# An antibody Fv at the glutamate-bearing strand of an SHSP domain

A glutamate, set between a valine and a leucine on a β-strand, marks the middle of the site considered here. The target is an SHSP (small heat shock protein) domain-containing protein from unclassified Acidobacteriota, and the binder is an antibody Fv. All structures described are computed predictions, and all outcomes come from scoring their interfaces, not from measurement.

Target sequence: MTVKGESLRELVQIQRKMNQLFEEMLQPDRPRPASPEYTWVPAADVFEDAESFFVELELPGIQLSDVELACEDNILRVLGERKPLMELTRQSVQRMERYLGPFGREFSFPEALDATRVEARLQDGVLFVKIPKRQSQTLRVK

Starting Fv: VH: EVQLVESGGGLVKPGGSLKLSCAASGFQFNLKRMSWVRQSPEKRLEWVATIVAISGSTYYPDSVKGRFTISRDNAKNTLYLQMSSLRSDDTAIYYCTRLRGPSSAFDYWGQGTILTVSS VL: DIVVTQSPKFMSTSAGDRVSITCKARQDIDNYLNWYQQKPGQSPKLLIYRASNRHTGVPDRFTGSGSGTDFTLTISSVQSEDVADYFCQQYLDYPLTFGAGTKLELK

Folding the sequences together gives this model.
């Protein structure tokens, strides 16, 4: 059983790599992982208003407990890991098209960010991140 | 330099309550998932609670679900664990921990605070 | 719950020896396994994440390997400062679970 499970895992990993290479061929301008630790990059849209930037990432099958944000100056990084939903050793793989494993995406903005007021929520497989712009003045009235 | 400092441990009778605190510094606390992990007198490690950074969603194993509540105050960079209906098998060192990004590894641990539940 | 089982429970060795500690999961957990070191009187610290990646500051003599159900932490040349308890931890699914630990001592 363990030998069969390991062989299936190797096949799944090969199929994942082939799917990633195929996607890169079809959309060569698609963002690549920022680090060798990450195996895939989620699709994202970025929006802006006068006070904030907004990022929406397609992350179906991921819980907020599996996501980390890092925010430094004008850069937001979204990190995480997508795990298989099915136990691999109990099922024969017929097709594997979903990207699994660690992911990371980095967004560079034209302005400095306020990391202390970042907000995020996950709904219907989409991660929504609100990142307020850093204010040049922080005076407070008592 | 990442620092996590727990406080609030002590001696409590069975059925009692206690709230632990963890002061965090040296990182963007509001963006990090945080956890409590305990270690029994027999040195067994058990994950006790996790709180997601922004949404505040919480997760617990069955052994403490319904009795323990993890919470955080991002303005004070402080993590909490409210414990109630304490039992003798809750006796342990309680560690404040930070979760690493994609691997869900506990990459920084505090010094721990001791809870003893004894009649 | 995903059970992970460590062996041996106790190991006595000489400085400079190569030692291996195993962690076996009851089900396939791919590479979702971490290793921790806890020196006497100290808190645990992360050694290896995702089966084989050394955490920052961990000496090269510590190597993690394995996937699926069988994982190994290897110390290629044991030093006196490596006297500690070692724990594995799976993170494929909640609840996050730890092995029972392996105590390493020097003769």
């Amino acid at each position: 059983m363990t030998v069969k499970g390991e062989s299936l895992r190797e096949l799944v990993q090969i199929q994942r790599k082939m799917n990633q290479l195929f996607e890169e061929m079809l959309q060569p301008d698609r963002p690549r992982p920022a680090s060798p630790e990450y195996t895939w990059v989620p699709a994202a849209d970025v929006f802006e208003d006068a006070e904030s930037f907004f990022v929406e990432l397609e992350l179906p099958g991921i819980q907020l407990s599996d996501v980390e944000l890092a925010c430094e100056d004008n850069i937001l990084r979204v990190l995480g890991e997508r795990k298989p939903l099915m136990e691999l050793t109990r099922q024969s793989v017929q097709r594997m098209e979903r990207y699994l494993g660690p992911f990371g995406r980095e967004f560079s903005f034209p302005e400095a960010l306020d990391a202390t007021r970042v907000e995020a929520r996950l709904q219907d497989g989409v991660l929504f991140v609100k990142i307020p712009k850093r204010q040049s003045q922080t005076l407070r009235v008592k | 330099e990442v620092q996590l400092v727990e406080s609030g441990g002590g001696l409590v009778k069975p059925g009692g309550s206690l709230k632990l605190s963890c002061a965090a510094s040296g990182f963007q606390f509001n963006l990090k998932r945080m956890s409590w992990v305990r270690q029994s007198p027999e040195k067994r490690l058990e994950w006790v609670a996790t709180i997601v950074a922004i949404s505040g969603s919480t997760y617990y194993p069955d052994s403490v679900k319904g009795r323990f509540t993890i919470s955080r105050d991002n303005a004070k960079n402080t993590l909490y664990l409210q414990m109630s209906s304490l039992r003798s098998d809750d006796t342990a060192i309680y560690y404040c921990t930070r979760l690493r990004g994609p691997s869900s590894a506990f990459d920084y641990w505090g010094q721990g605070t001791i809870l003893t539940v004894s009649s | 719950d995903i059970v992970v089982t460590q062996s041996p429970k106790f190991m006595s060795t000489s400085a400079g020896d190569r030692v291996s500690i195993t962690c076996k999961a009851r089900q396939d957990i791919d590479n979702y396994l971490n290793w921790y070191q806890q020196k006497p009187g100290q808190s645990p610290k992360l050694l290896i994440y995702r089966a084989s990646n050394r955490h920052t500051g961990v000496p090269d003599r510590f190597t993690g390997s394995g996937s699926g159900t069988d994982f190994t932490l290897t110390i290629s040349s044991v030093q006196s400062e490596d006297v500690a308890d070692y724990f594995c931890q799976q993170y494929l699914d909640y609840p996050l679970t730890f092995g029972a630990g392996t105590k390493l001592e020097l003769k």

Numbering is sequential along each chain and follows no antibody scheme. Binder residues are marked heavy or light, and residues without either word belong to the target. Each step mutates the template, meaning the best design so far, and is judged against it.

In the starting model, the central glutamate, E68, forms a salt bridge with heavy K32 and a hydrogen bond with the backbone of heavy G101. To one side, heavy L31 and heavy I54 share a nonpolar patch that includes L69, C71, V118 and A120. To the other, the light chain meets the charged residues E37, E81 and K83.

## The nonpolar patch and the central strand

The first step, heavy V52T/I54L in CDR-H2, is predicted to strengthen binding greatly and becomes the template. Heavy T52 rests against S65, as the valine does. Heavy L54 keeps the isoleucine's contacts with L69 and A120 but exchanges V118 for L64 and V67. Nearby, heavy Q28 gains A115 and heavy L31 loses A70. Leucine branches farther from the backbone than isoleucine and may fit the patch better, although the two mutations cannot be credited separately.

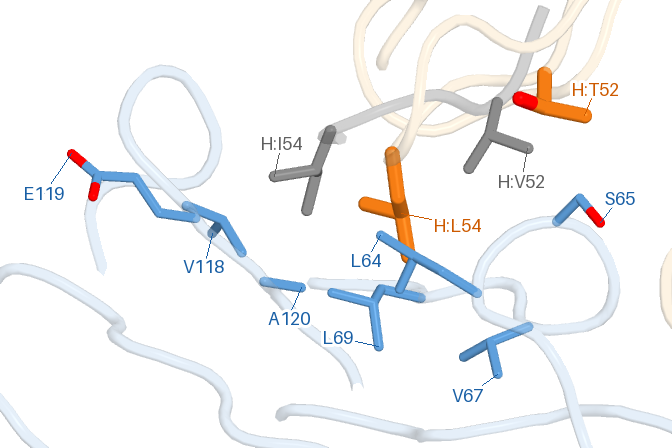
Heavy V52T/I54L beside target L64, S65, V67, L69, V118 and A120, with old side chains in gray, new ones in orange and target residues in blue. These views use one predicted model apiece and draw its polar contacts as dashes; the text counts only contacts that most of the models share.

Heavy S55D/G101T is expected to help, and both mutations are carried forward. Heavy D55 lies against L64 just as serine does. In CDR-H3, heavy G101 offers E68 only a backbone hydrogen bond, whereas threonine both bonds to E68 and presses against it and L79. The neighbours adjust: heavy P102 gains contact with E37 and Y38 while leaving G80, and the backbone of heavy S103 bonds to E81 as light Y32 ceases to. The added side chain plausibly fills space that glycine leaves empty.

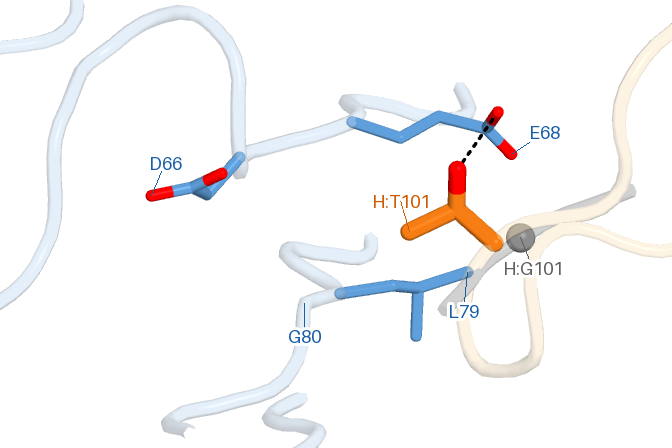
Heavy G101T with target D66, E68, L79 and G80.

## The flanks at K83 and A115

Light Y91M, in CDR-L3, is inferior by the score and is not kept. The backbone hydrogen bond to K83 survives, and heavy L31 picks up V118, so the contacts do not explain the decline. The aromatic ring may support the surrounding loops in a way that flexible methionine cannot.

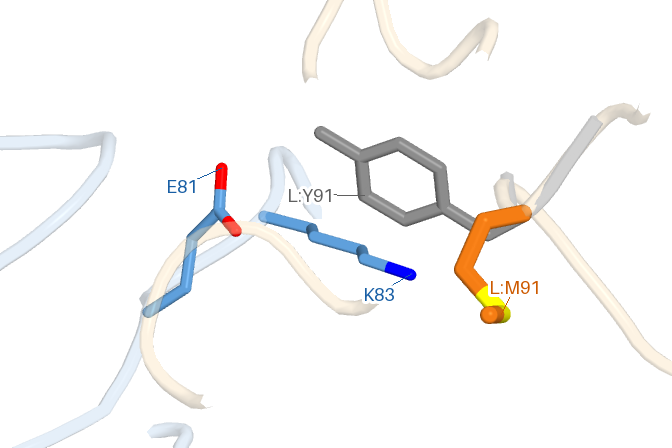
Light Y91M with target E81 and K83.

Combining heavy N30F with light L92Q is predicted to weaken binding severely, and the template stands. In the template, heavy N30 hydrogen-bonds to the backbone of A115, and the backbone of light L92 bonds to K83. The variant cannot be placed reliably on the target, so its contacts are unknown. Phenylalanine lacks the amide needed for the A115 bond, but either mutation could be responsible.

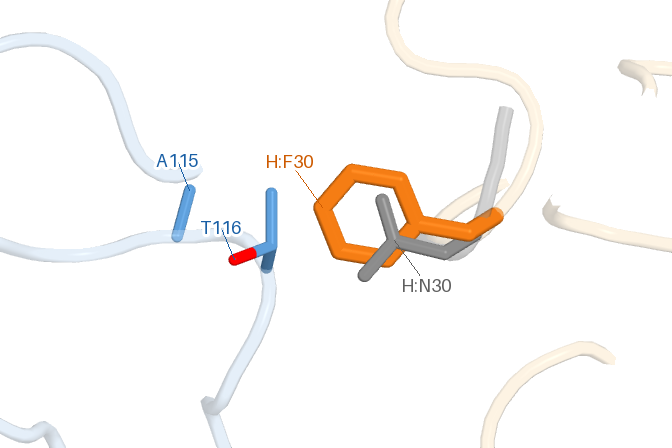
Heavy N30F with target A115 and T116.

## CDR-H1 and CDR-H2 along L64 to L69

The reversion heavy D55S leaves predicted binding essentially unchanged, and the template retains aspartate. Both side chains lie against L64, and the charge appears to add little in this setting. By inference, the gain in the second step comes mainly from heavy G101T.

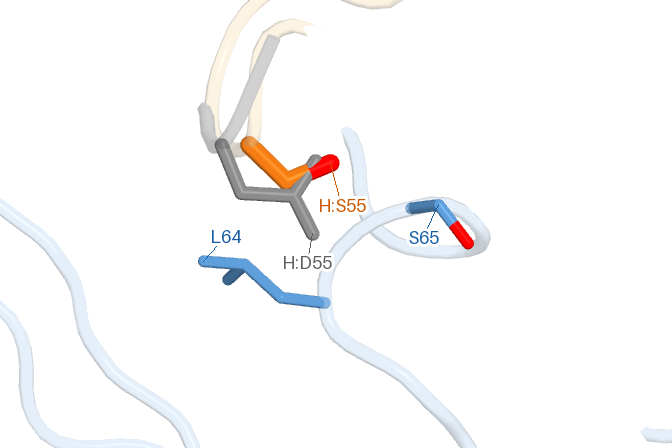
Heavy D55S with target L64 and S65.

Heavy L54K is expected to hurt badly and is discarded. The leucine sits among L64, V67, L69 and A120, while the lysine variant yields no trustworthy model of the complex. A likely reason is the cost of taking a charged amine out of water and placing it among nonpolar side chains.

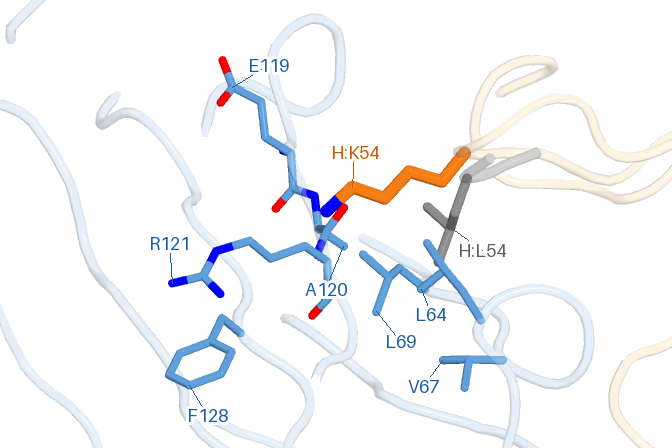
Heavy L54K, with the variant laid onto the template's pose, among target L64, V67, L69, A120 and F128.

With heavy K32T/R33L in CDR-H1, the design is inferior by the score, so both basic residues stay. Heavy K32 lies along E68 and pairs with its charge, whereas the shorter, neutral threonine makes no lasting contact. Heavy L33 settles against S65 and E68, which the arginine only grazes. Despite some added packing elsewhere, the salt bridge from heavy R100 to E37 and the hydrogen bond from heavy Y59 to S65 also disappear. Nonpolar contact seems a poor substitute for charge pairing on this acidic surface.

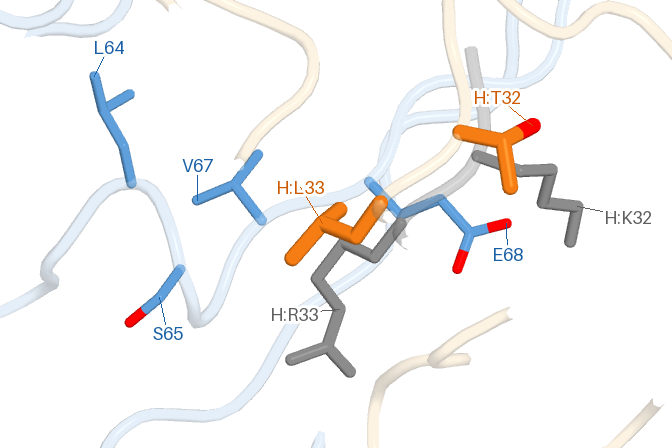
Heavy K32T/R33L with target L64, S65, V67 and E68.

Heavy L54M/D55L is predicted to weaken binding markedly and is rejected. The Fv shifts on the target: heavy M54 leaves L64, V67 and A120 for A70, C71, A115 and V118, keeping only L69, while heavy residue 55 moves from L64 to L69 and A120. Heavy N30 loses its bond to A115, and heavy K32 its packing against E68. One reading is that the new leucine competes for the place of the old one and pulls the loop out of register.

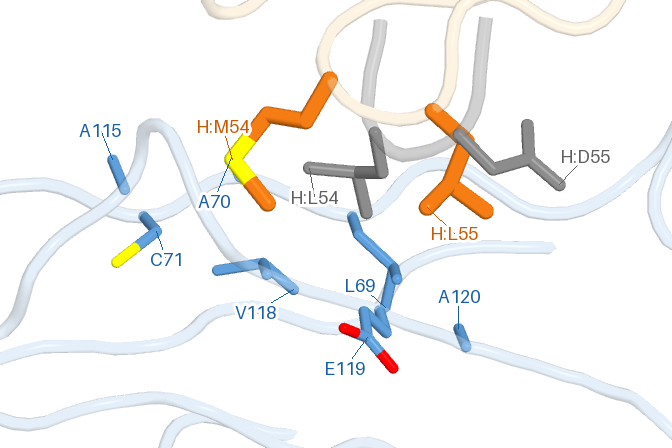
Heavy L54M/D55L, with the old binder laid onto the new pose, near target L69, A70, C71, A115, V118 and A120.

The single mutation heavy D55M is expected to hurt and is not adopted. Methionine keeps the contact with L64 and extends to A120 and R121, and heavy R33 and light Y94 gain contacts with S65. However, heavy Q28 parts from A115 and heavy Y59 loses its bond to S65. Since serine and aspartate perform alike here, the position may suit a small polar residue better than a long nonpolar one.

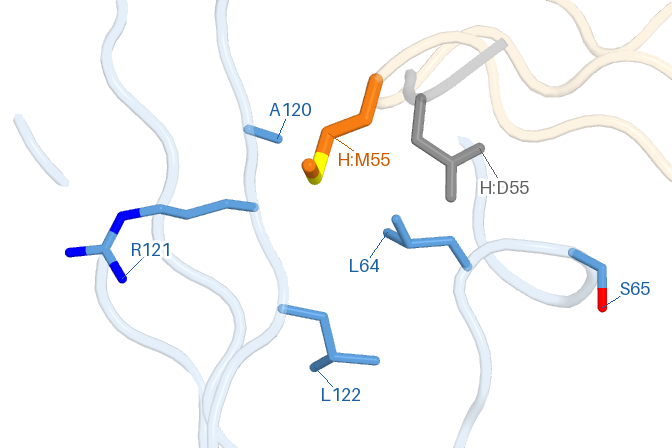
Heavy D55M with target L64, S65, A120, R121 and L122.

## CDR-H3 and the surface from S65 to G80

Heavy T101Y is predicted to strengthen binding and gives the new template. Where threonine bonds to E68 and touches L79, tyrosine spreads over D66, V67, E68 and G80 and hydrogen-bonds to the backbone of D66. Heavy R33 now bonds to the backbone of S65 and V67 and forms a salt bridge with E68. In exchange, heavy P102 loses E37 and E81, and heavy S103 its bond to E81. The benefit probably reflects both the broad ring with its polar tip and the recruitment of the arginine.

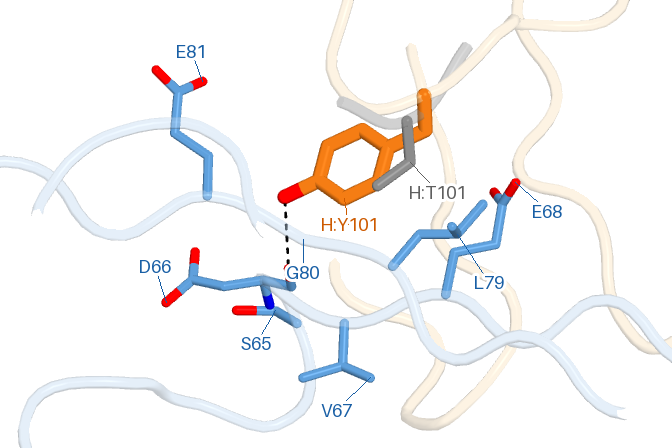
Heavy T101Y with target S65, D66, V67, E68, L79 and G80.

Heavy R33G/S103H is far inferior by the score and is set aside. Glycine retains none of the arginine's bonds to S65, V67 and E68. Heavy H103 reaches the backbone of S65, whereas the serine has no stable partner, but the Fv changes position, and heavy Y101 and heavy D55 lose their bonds to D66 and S65, respectively. Removal of the arginine is a plausible cause, though the histidine may also displace its neighbours.

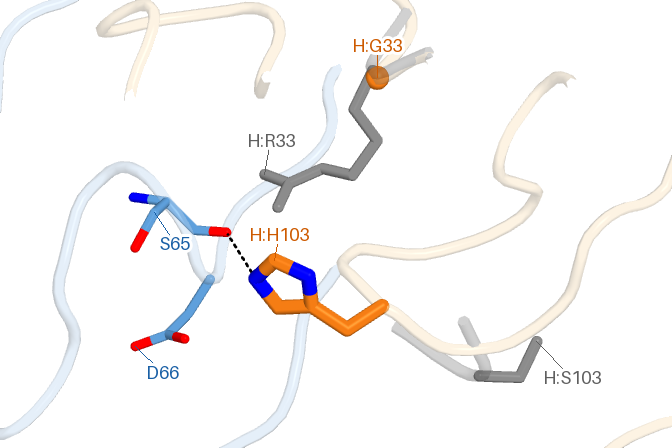
Heavy R33G/S103H, with the old binder laid onto the new pose, beside target S65 and D66.

Heavy P102V is expected to hurt greatly, so the proline stays. It lies against G80, while valine instead touches target P102. New contacts appear, including light D28 with R9 and light Y49 with E37, but heavy R33 and heavy D55 lose their hydrogen bonds to the target backbone. The proline ring restricts backbone rotation and may hold CDR-H3 in a shape that supports those bonds.

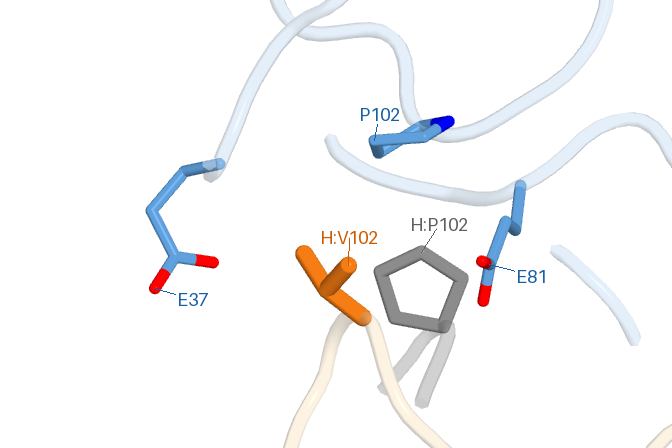
Heavy P102V, with the old binder laid onto the new pose, near target E37, E81 and P102.

Heavy T52G together with light L92I is predicted to weaken binding sharply, and neither is kept. Heavy T52 only brushes S65, and glycine has no consistent contact. Light I92 preserves the backbone bond to K83 and adds packing against M86. The larger change is indirect, as heavy R33 loses its bonds to S65 and V67 and its salt bridge with E68. The threonine may brace that arginine, but the paired mutations leave the cause open.

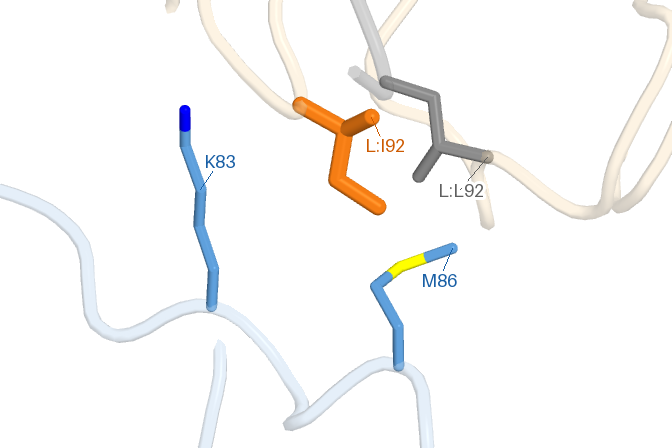
Light L92I with target K83 and M86.

By the score, heavy D55N/Y101N is much inferior, leaving the template as it is. Heavy N55 still touches L64 but lacks the aspartate's packing and hydrogen bond at S65. Heavy N101 contacts E68 and L79, without the tyrosine's reach to D66, V67 and G80. The Fv shifts, and heavy R33 loses its bond to V67. The result is consistent with the value of the ring, although a contribution from heavy D55N cannot be excluded.

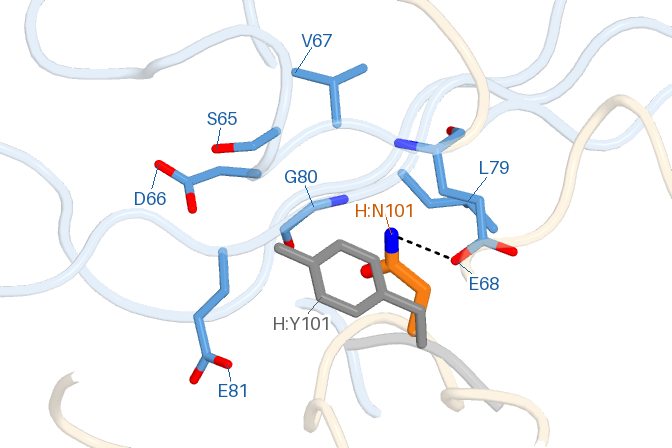
Heavy Y101N with target D66, V67, E68, L79 and G80.

## The interface as a whole

The best design carries heavy V52T/I54L/S55D/G101Y with an unchanged light chain. It is far superior to the starting Fv by the score, and its interface is predicted with confidence.

Final Fv: VH: EVQLVESGGGLVKPGGSLKLSCAASGFQFNLKRMSWVRQSPEKRLEWVATITALDGSTYYPDSVKGRFTISRDNAKNTLYLQMSSLRSDDTAIYYCTRLRYPSSAFDYWGQGTILTVSS VL: DIVVTQSPKFMSTSAGDRVSITCKARQDIDNYLNWYQQKPGQSPKLLIYRASNRHTGVPDRFTGSGSGTDFTLTISSVQSEDVADYFCQQYLDYPLTFGAGTKLELK

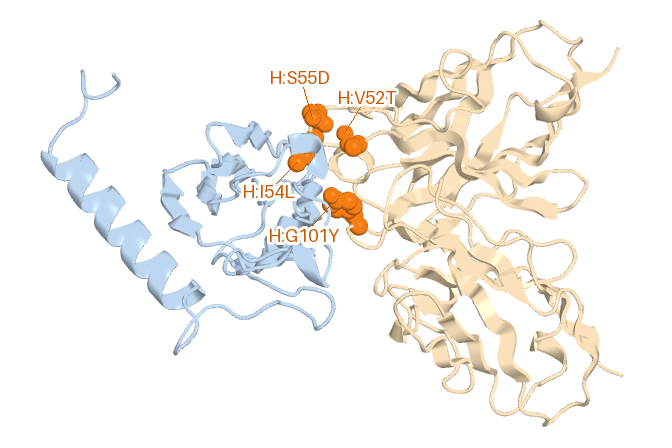
The whole final complex, with the target in pale blue, the binder in pale orange and the side chains that differ from the start as orange spheres.

The predictions favor a binder whose heavy chain grips the target from L64 to L69. On the nonpolar side, they favor leucine at heavy 54, accompanied by heavy L31 against L69 and C71. Around E68, they favor the basic pair heavy K32 and heavy R33, a tyrosine at heavy 101 that both packs and bonds to the target backbone, and a proline at heavy 102. A small polar residue suits heavy 55. The preferred models also retain the ring of light Y91, along with heavy N30, heavy T52 and light L92, although these last three are changed only in paired mutations.

The predictions disfavor lysine in the nonpolar patch, larger hydrophobic residues at heavy 55, and changes that strip E68 of its basic partners. Extra contacts at the rim are not expected to compensate for losing hydrogen bonds to the target backbone from S65 to V67.